# Antibody variants against a Rieske domain-containing protein

Target, a Rieske domain-containing protein: MEIKKKKDMLEKGKLVVISEKPKVIVYFDGEKYFAFNGICSHAKWPLELGTVDDCTLTCVGHGWGYNITNGECKTNPGRGLKSYMVSDDGENIIIREKDV

Starting antibody Fv: VH: DVQLQESGPSLVKPSQTLSLTCSVTGDPVDSQAWSWIRKFPGNRLEYMGYVDFFGDTSYNPSLKSRISITRDTSKNQYYLDLNSVTTEDTATYYCANDQDDYWGQGTLVTVSA VL: DIVLTQSPATLSVTPGNSVSLSCRASQSVKRNFHWYQQKSHESPRLLIKAASYSVSGIPSRFSGSGSGTDFTLSINSVETEDFGMYFCQQALPEHLTFGGGTKLEIK

Folding the sequences together gives this model.
């Protein structure tokens, strides 16, 4: 699976849905792009509705927190988000499955 | 579509255990998080707890010593056990998926001697 | 515990008029906040999630606003089917709590 999106759609500090099937969200911190499964691993809430503070994405369902840089669940270690490879070709980001 | 149906006794004596079943159709019980919520006389709602996607539970602290929520994937059901009930546990009990898109119809449980 | 205070407890309105229901949290819940409706003889249903996002199938006359501690549910041009109870809920990790409810009734 490969998803290609123009960088001008990706504002610093915003959670942006870039695909619905599979659901993938992107966060741009001003320097790097991070891509994750857009569904909370705990209770399937849409993660784009959450808040990001101090590198923590807080899900609106039950307040589970995820490290935005690597997808690891801070509130329940081992229950993190599926993350994706992100590459930058200058105009677009390209999102792919991580190598196993 | 997901459908939920509560079942269990309508009358429980004080000090006994209230046991309710939620039957789930349209989705596997291990595919979501599922909740128990109750409404007291006087229209006050109380979130009792949930069993999550992983089978782990989270309980309202005021109930933590008395509550147990479990699930059975072979029957596609999840359960509420509330120990040592008093008349203050008289309420309508609802099962719901955790996003609260789907609710059961509710079952009134009266705790009376 | 996070206490949610809903006001008013009862709101009488003539159909066609608009209303606002208030919910105030004792500490910030950010946007971990939801609104529910319960009509007579029905189960509760979710109206607004994450403070301001409408659930699919909810009439557009319902809207939510606020963040942190102060939240509002607005109903533009109330219809007769809207009468019933309205509850706010906070959804932080320690445990989820509901407000005491606002009864919306015909004037």
């Amino acid at each position: 699976m490969e998803i290609k999106k123009k960088k001008d759609m990706l504002e610093k500090g915003k959670l942006v849905v870039i695909s619905e099937k599979p659901k993938v969200i992107v966060y741009f911190d001003g320097e790097k792009y991070f891509a994750f499964n857009g569904i909370c691993s705990h209770a399937k809430w849409p993660l784009e509705l959450g808040t990001v503070d101090d590198c923590t994405l807080t899900c609106v369902g039950h307040g589970w927190g995820y490290n935005i840089t690597n997808g690891e669940c801070k509130t329940n270690p081992g229950r993190g988000l599926k993350s994706y490879m992100v590459s930058d070709d200058g105009e677009n980001i390209i999102i792919r499955e991580k190598d196993v | 579509d997901v459908q939920l149906q509560e079942s269990g006794p309508s009358l429980v004596k004080p000090s006994q255990t209230l046991s309710l079943t939620c039957s789930v159709t349209g989705d596997p019980v291990d595919s979501q998080a599922w909740s128990w919520i109750r409404k007291f006389p006087g229209n006050r709602l109380e979130y009792m707890g949930y069993v999550d996607f992983f089978g782990d539970t989270s309980y309202n602290p005021s109930l933590k010593s008395r509550i147990s929520i479990t699930r059975d994937t072979s029957k596609n059901q999840y359960y509420l056990d509330l120990n040592s009930v008093t008349t203050e546990d008289t309420a309508t009990y609802y099962c719901a998926n955790d996003q609260d898109d789907y609710w059961g119809q509710g079952t009134l449980v009266t705790v009376s001697a | 515990d996070i206490v949610l205070t809903q006001s008013p407890a009862t709101l009488s309105v003539t159909p066609g008029n608009s209303v606002s229901l208030s919910c105030r949290a004792s500490q910030s819940v950010k946007r971990n906040f939801h609104w529910y409706q319960q009509k007579s003889h029905e189960s509760p249903r979710l109206l607004i999630k994450a403070a301001s996002y409408s659930v699919s199938g909810i009439p557009s006359r319902f809207s939510g606003s606020g963040s942190g501690t102060d939240f509002t549910l607005s109903i533009n041009s109330v219809e007769t089917e809207d009468f019933g109870m309205y509850f706010c809920q906070q959804a932080l990790p320690e445990h989820l709590t509901f407000g005491g409810g606002t009864k919306l009734e015909i004037k």

All structures and binding outcomes described here are computational predictions, and none has been measured.

## 1. H:F54G+H:Q99M

Predicted engagement of the target by the H:F54G+H:Q99M variant persisted essentially unchanged. (H: and L: mark the antibody's heavy and light chains, each numbered sequentially; residues without a prefix are the target's.)

In CDR-H2, H:F54 had rested against W64 and R79, whereas glycine only grazed R79. In CDR-H3, methionine kept the contact of H:Q99 with W45 but gave up its hydrogen bond to the K44 backbone. Neighboring H:D98 lost its contact with A43 and its hydrogen bond to W45. A new salt bridge from H:D52 to R79 may have offset these losses. The starting sequence remained the working design.

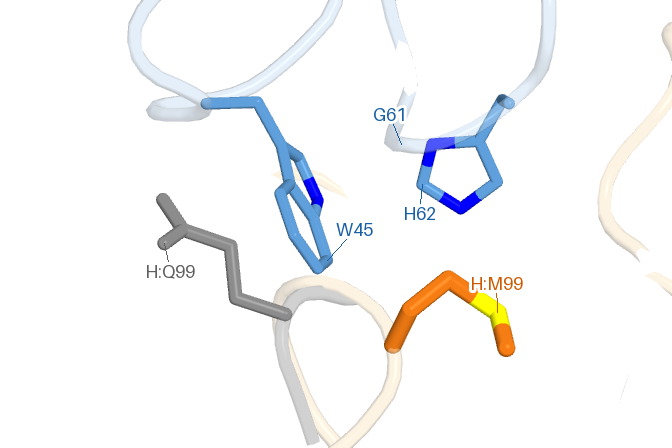
H:Q99M near W45, G61 and H62, with the earlier binder overlaid on the new pose, the old side chain in gray, the new one in orange and target residues in blue. The close-ups each come from a single predicted structure, whose polar contacts are dashed; only those that persist from model to model count as bonds in the text.

## 2. H:S31G

Swapped into the working design, H:S31G did not appreciably alter predicted binding. The CDR-H1 serine had only brushed K44, and glycine made a hydrogen bond to that residue through its backbone. The serine side chain seemed dispensable, but the new bond brought no clear advantage and the swap was not kept.

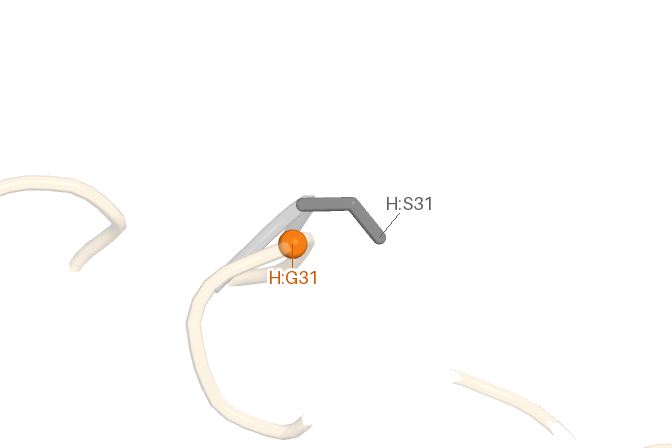
The H:S31G site, with no target residue close enough to be drawn.

## 3. H:D52P

For the H:D52P variant, the binding prediction was parity with the working design. Proline lay against H42 as the CDR-H2 aspartate had, although nearby H:D56 lost its salt bridge to R79. The H42 contact apparently did not require an acid, and that particular salt bridge looked expendable. The working design stayed as it was.

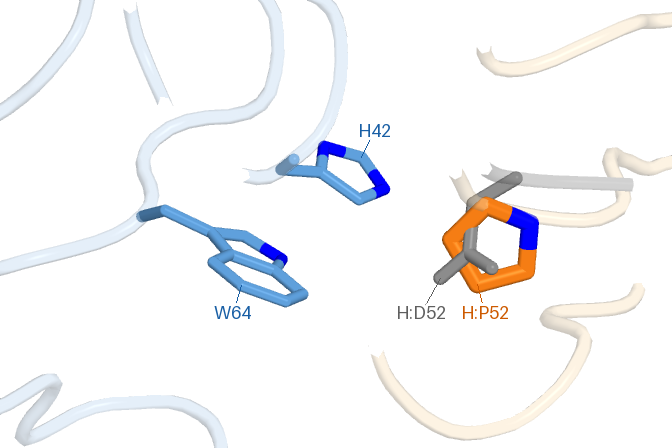
H:D52P beside H42 and W64.

## 4. H:Q99V

Modelled engagement of the target by the H:Q99V variant held steady. Valine cannot offer glutamine's hydrogen bond to the K44 backbone, but it kept the W45 contact and added one with A43. Meanwhile H:D98 lost its packing against A43 and H62 and its hydrogen bond to W45. As with methionine, a nonpolar side chain against the tryptophan seemed an adequate substitute. Valine was not adopted.

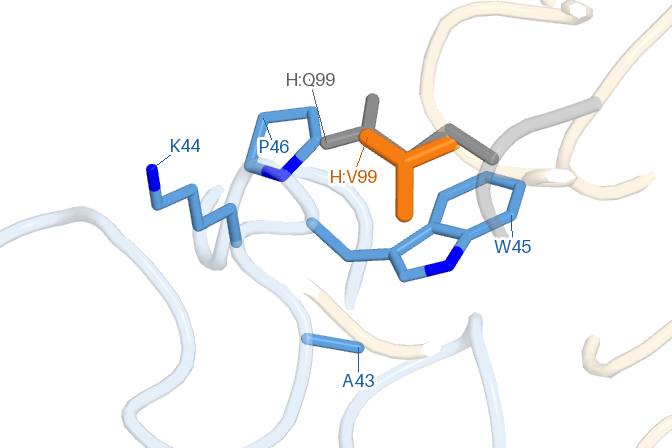
H:Q99V with A43, K44, W45 and P46.

## 5. H:Y50R+H:F54L

Introduced together, H:Y50R+H:F54L impaired predicted binding. In CDR-H2, H:Y50 had packed against H42 and H62 and hydrogen-bonded to H42. Arginine retained the packing without the bond, while leucine at H:54 touched R79 but no longer W64.

The surrounding shifts matched variant 1: H:D52 gained a salt bridge to R79, and H:D98 lost its A43 contact and W45 hydrogen bond. Since that variant had tolerated even glycine at H:54, arginine was the likelier culprit, perhaps because a positive charge sits poorly against the histidines. Neither swap was tested alone, and both were dropped.

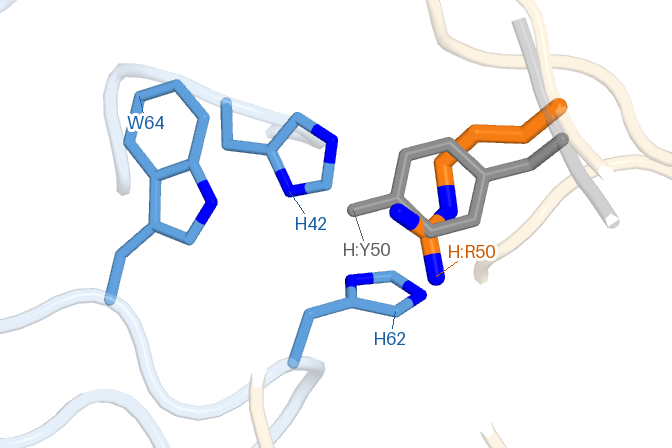
H:Y50R facing H42, H62 and W64.

## 6. L:K49G+L:Y53L

The binding prediction for L:K49G+L:Y53L was a loss relative to the working design. The framework residue L:K49 had lain against W45 and the target's helical L49, which L:Y53 of CDR-L2 also covered. The variant could not be placed reliably on the target, so its contacts are unknown. Removing the long lysine chain and the aromatic ring plausibly stripped cover from this hydrophobic patch. The pair was discarded.

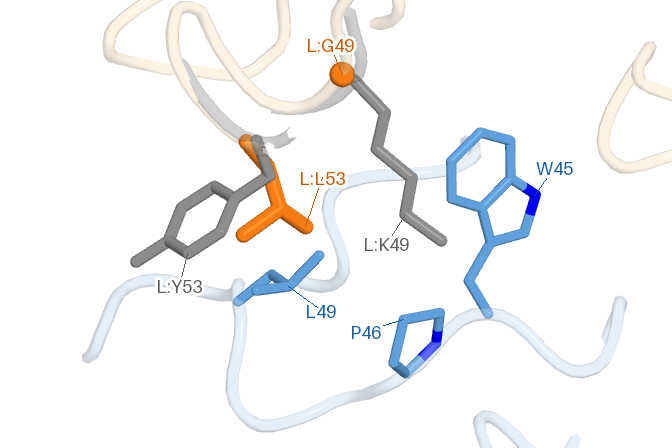
L:K49G and L:Y53L overlaid on the earlier design's pose, near the target's W45, P46 and L49.

## 7. H:Q99V+L:L96A

Predicted engagement by the H:Q99V+L:L96A variant waned. Valine traded the K44 backbone hydrogen bond for packing along A43, K44 and W45, and H:D98 lost the same contacts as in variant 4. In CDR-L3, L:L96 had leaned on H62, but alanine made no lasting contact with the target.

Because H:Q99V alone had been neutral, the loss pointed to L:L96A. A methyl group was probably too short to reach the histidine. Neither swap was retained.

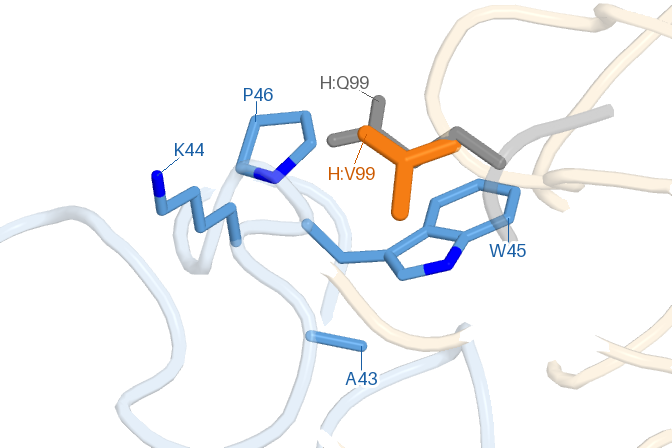
H:Q99V alongside A43, K44, W45 and P46.

## 8. L:Y53M

Placed in the working design, L:Y53M weakened computed binding. Methionine still touched the target's L49, as tyrosine had, so the contacts alone did not explain the loss. A broad, rigid ring may cover that leucine better than a flexible chain, which would also fit the result with leucine in variant 6. Tyrosine stayed.

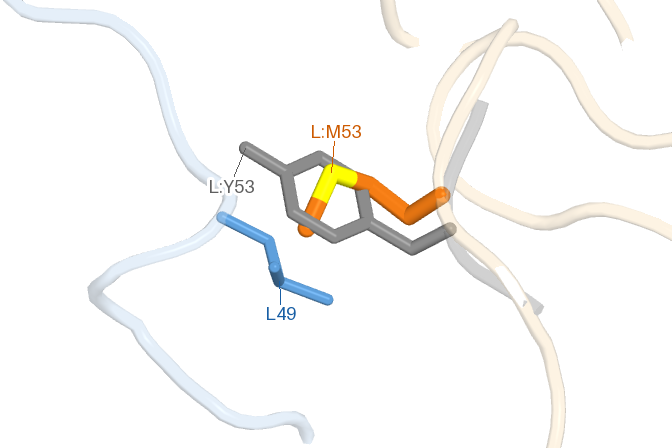
L:Y53M next to the target's L49.

## 9. H:D56E+L:Y53L

For H:D56E+L:Y53L, the prediction was a large loss of binding relative to the working design. The original residues had supplied a CDR-H2 salt bridge to R79 and the ring over the target's L49. No dependable pose emerged for the variant. Glutamate preserves the charge but lengthens the side chain, while leucine again removed the ring. Earlier results cast suspicion on L:Y53L, though the damage could not be apportioned. Both swaps were rejected.

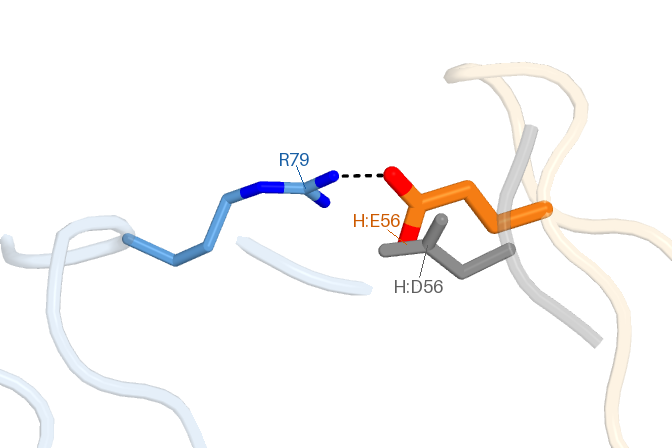
H:D56E near R79.

## 10. H:F54E+L:L92Y

Predicted engagement of the target by the H:F54E+L:L92Y variant intensified. Glutamate gave up the phenylalanine's W64 contact but stayed against R79 and formed a salt bridge with it. H:D52 also paired with that arginine. In CDR-L3, L:L92 had scarcely reached H62, whereas tyrosine settled against T58 on a target strand. L:K30 gained a hydrogen bond to T58, and L:P93 lost contact with G63.

An acid complements arginine, and a larger ring can extend the contact surface, so either swap could have contributed. Both entered the working design.

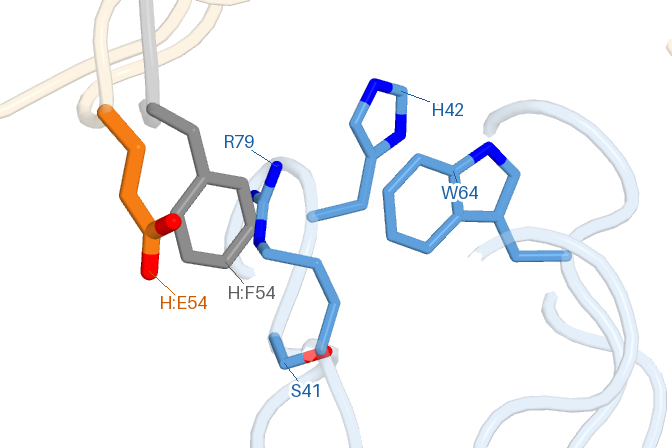
H:F54E among S41, H42, W64 and R79.

## 11. H:A33F

Swapped into the new working design, H:A33F impaired modelled binding. The CDR-H1 alanine had only skimmed A43, while phenylalanine pressed against H42, A43 and H62. However, H:D98 lost its packing against A43 and H62 and its hydrogen bond to W45.

Those H:D98 losses had been tolerated in variant 4, so they were unlikely to be the whole explanation. The ring may have crowded the histidine-bearing loops despite touching more of them. Alanine was kept.

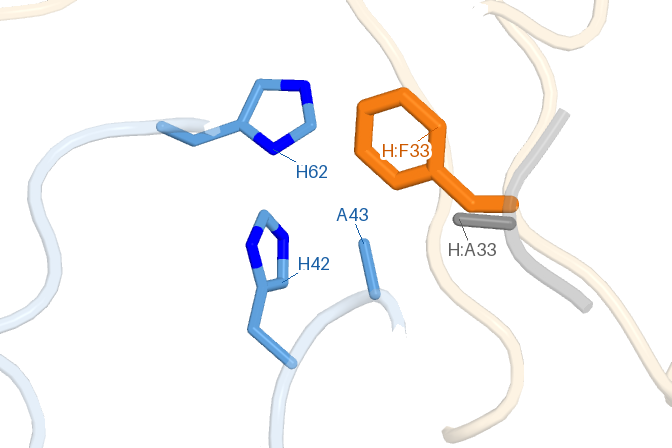
H:A33F against H42, A43 and H62.

## 12. H:D56K+L:L96S

The binding prediction for H:D56K+L:L96S was a steep loss relative to the working design. Neither new residue held a stable target contact, so the H:D56 salt bridge to R79 and the L:L96 packing against H62 both disappeared. H:D52 also came away from H42, and H:E54 stopped packing against R79.

Lysine beside R79 probably added repulsion, a harsher change than merely losing the bridge in variant 3. Serine, like alanine before it, seemed too small to replace L:L96. The two effects were not separated, and the variant was set aside.

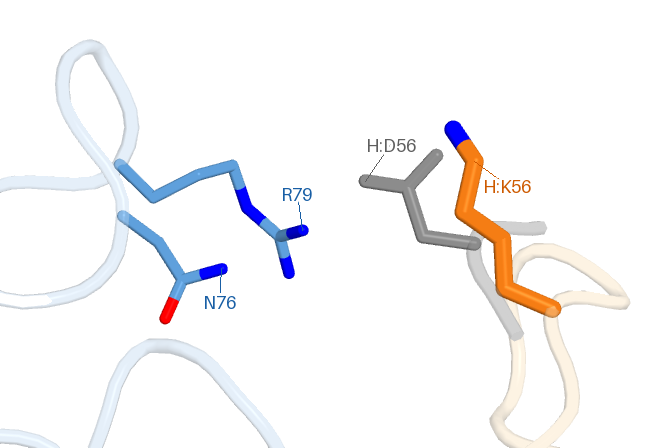
H:D56K in the vicinity of N76 and R79.

## 13. H:Y50M+L:Y92V

Computed engagement by the H:Y50M+L:Y92V variant remained about the same. Methionine packed against H42 and H62 without tyrosine's hydrogen bond to H42. Valine at L:92 lost the T58 contact, L:K30 lost its hydrogen bond to T58, and L:P93 returned to G63.

Unless the swaps offset each other, neither tyrosine was essential. That suggested the charge or shape of arginine, more than the missing hydrogen bond, had hurt variant 5. It also hinted that H:F54E mattered more in variant 10. The working design kept both tyrosines.

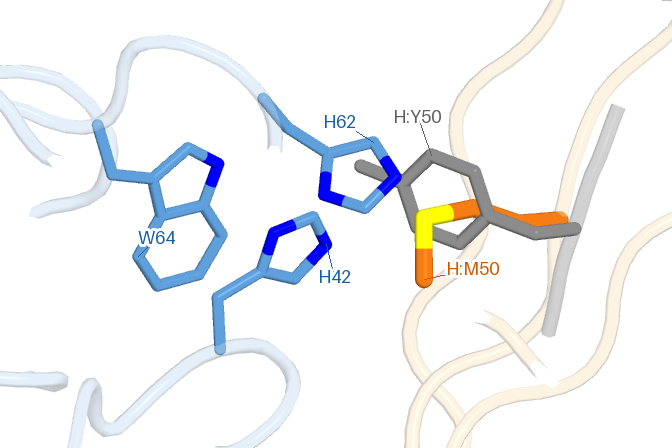
H:Y50M with H42, H62 and W64.

## 14. H:F53L+L:N32E

Added to the working design, H:F53L+L:N32E severely impaired predicted binding. H:F53 in CDR-H2 had spanned S41, H42 and K44. L:N32 in CDR-L1 had hydrogen-bonded to the C59 backbone and rested on V60. The variant's pose was too uncertain to yield contacts.

Leucine offers less flat surface than phenylalanine, and a charged glutamate side chain cannot donate a hydrogen bond as asparagine can. Either change might have undermined the interface, and neither was carried forward.

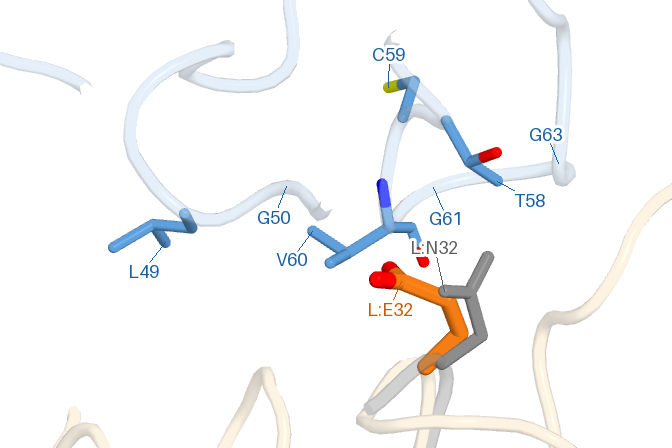
L:N32E overlaid on the earlier design's pose, near T58, C59, V60 and G61.

## 15. L:R31D+L:N32I

For L:R31D+L:N32I, predicted binding fell short of the working design. In CDR-L1, L:R31 had hydrogen-bonded to the backbone of the target's L49 and packed against T51, whereas aspartate only glanced off V60. Isoleucine kept the V60 contact of L:N32 but lost the bond to C59. L:K30 also lost its D53 salt bridge and T58 hydrogen bond, and H:Q99 its bond to the A43 backbone.

This loop appeared to depend on polar contacts that packing alone could not replace, and an added acid may have been unwelcome near D53. The pair was not kept.

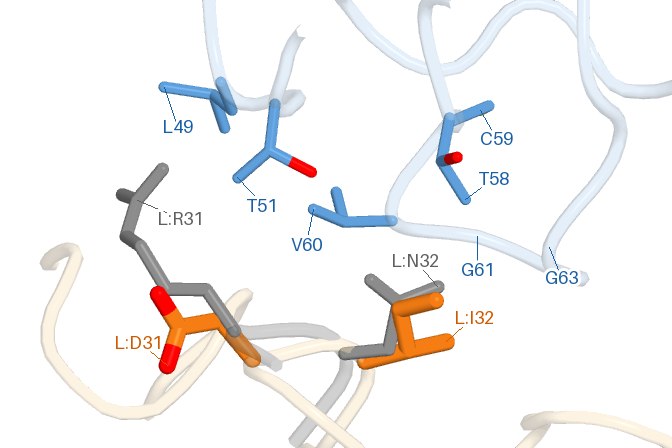
L:R31D and L:N32I near the target's L49, T51, T58, C59 and V60.

## 16. H:D52Y+H:Q99P

Predicted engagement by the H:D52Y+H:Q99P variant strengthened. Tyrosine surrendered the H:D52 salt bridge to R79, kept the H42 contact and reached W64. Proline exchanged glutamine's hydrogen bonds to the A43 and K44 backbone for packing against K44 and W45. H:D98 shifted its packing from A43 and H62 to W45.

With H:E54 available to pair with R79, an aromatic ring may have been more useful at H:52 than another acid. Proline may have stiffened CDR-H3 while preserving the W45 contact shared by every residue tried there. Their separate contributions were unknown, and both joined the working design.

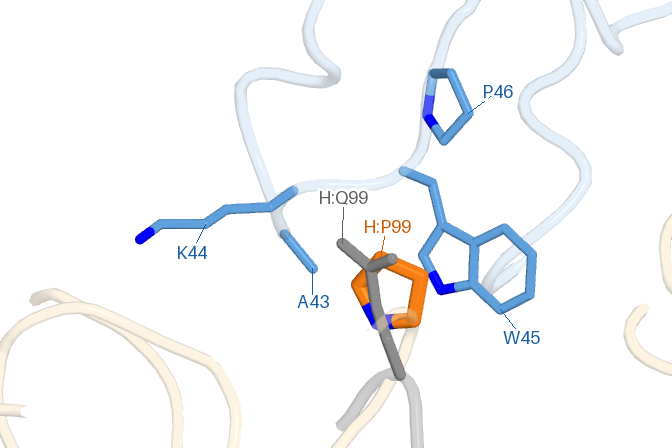
H:Q99P beside A43, K44, W45 and P46.

## 17. H:S31G

Swapped into this working design, H:S31G boosted predicted binding. Serine had made only marginal contact with K44, and glycine lightly touched H42, A43 and K44. The clearer change was next door, where the H:D30 backbone gained a hydrogen bond to K44.

Glycine's flexibility may have let CDR-H1 settle closer to the target. The same swap had been neutral in variant 2, so its benefit apparently depended on the intervening changes. It was kept.

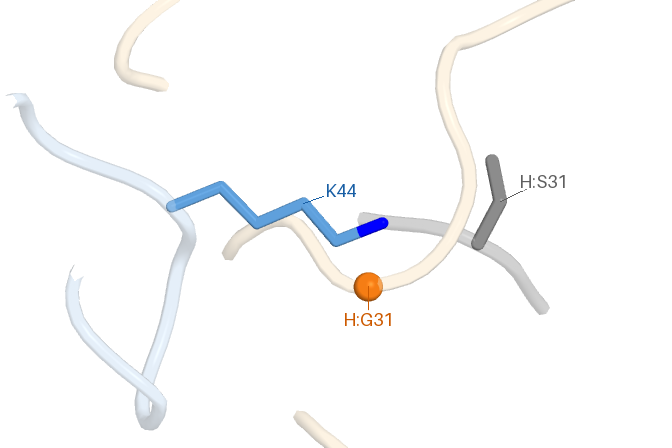
H:S31G near K44.

## The final design and what the target favors

Variant 17 was the best design overall, carrying H:S31G+H:D52Y+H:F54E+H:Q99P+L:L92Y. Its predicted binding was far better than that of the starting antibody, and its interface was modelled with confidence.

Final sequence: VH: DVQLQESGPSLVKPSQTLSLTCSVTGDPVDGQAWSWIRKFPGNRLEYMGYVYFEGDTSYNPSLKSRISITRDTSKNQYYLDLNSVTTEDTATYYCANDPDDYWGQGTLVTVSA VL: DIVLTQSPATLSVTPGNSVSLSCRASQSVKRNFHWYQQKSHESPRLLIKAASYSVSGIPSRFSGSGSGTDFTLSINSVETEDFGMYFCQQAYPEHLTFGGGTKLEIK

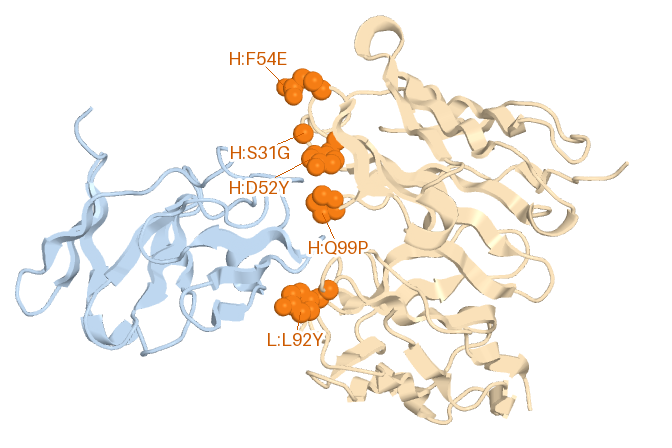
The whole final complex, with the target in pale blue, the binder in pale orange and side chains that differ from the start as orange spheres.

Around H42 and H62, the predictions favored uncharged packing. Tyrosine or methionine served at H:50, and leucine at L:96 fared better than small replacements. In the final model H:Y52 also lay against H42, H:F53 spanned S41, H42, W64 and R79, and H:D98 hydrogen-bonded to W45 and H62. Bulk at H:33 was disfavored, as was the variant with arginine at H:50.

Beside R79, the predictions favored an acid, with H:E54 providing the final salt bridge. Both variants that replaced H:D56 did badly, although each carried another suspect swap. Along K44 and W45, nonpolar residues were accepted at H:99, with proline in the best design, and glycine at H:31 helped once the other changes were present.

On the light chain, the predictions favored keeping L:K49, L:A50, L:H34 and especially the ring of L:Y53 over the target's hydrophobic W45, L49 and V60. They also favored preserving the backbone hydrogen bonds from L:N32 to C59 and L:H34 to V60, and the pairing of L:K30 with D53, while L:92 appeared more permissive. The changes to avoid were thinning that hydrophobic cover, crowding the histidines and, more tentatively, placing acids at L:31 or L:32 or a positive charge next to R79.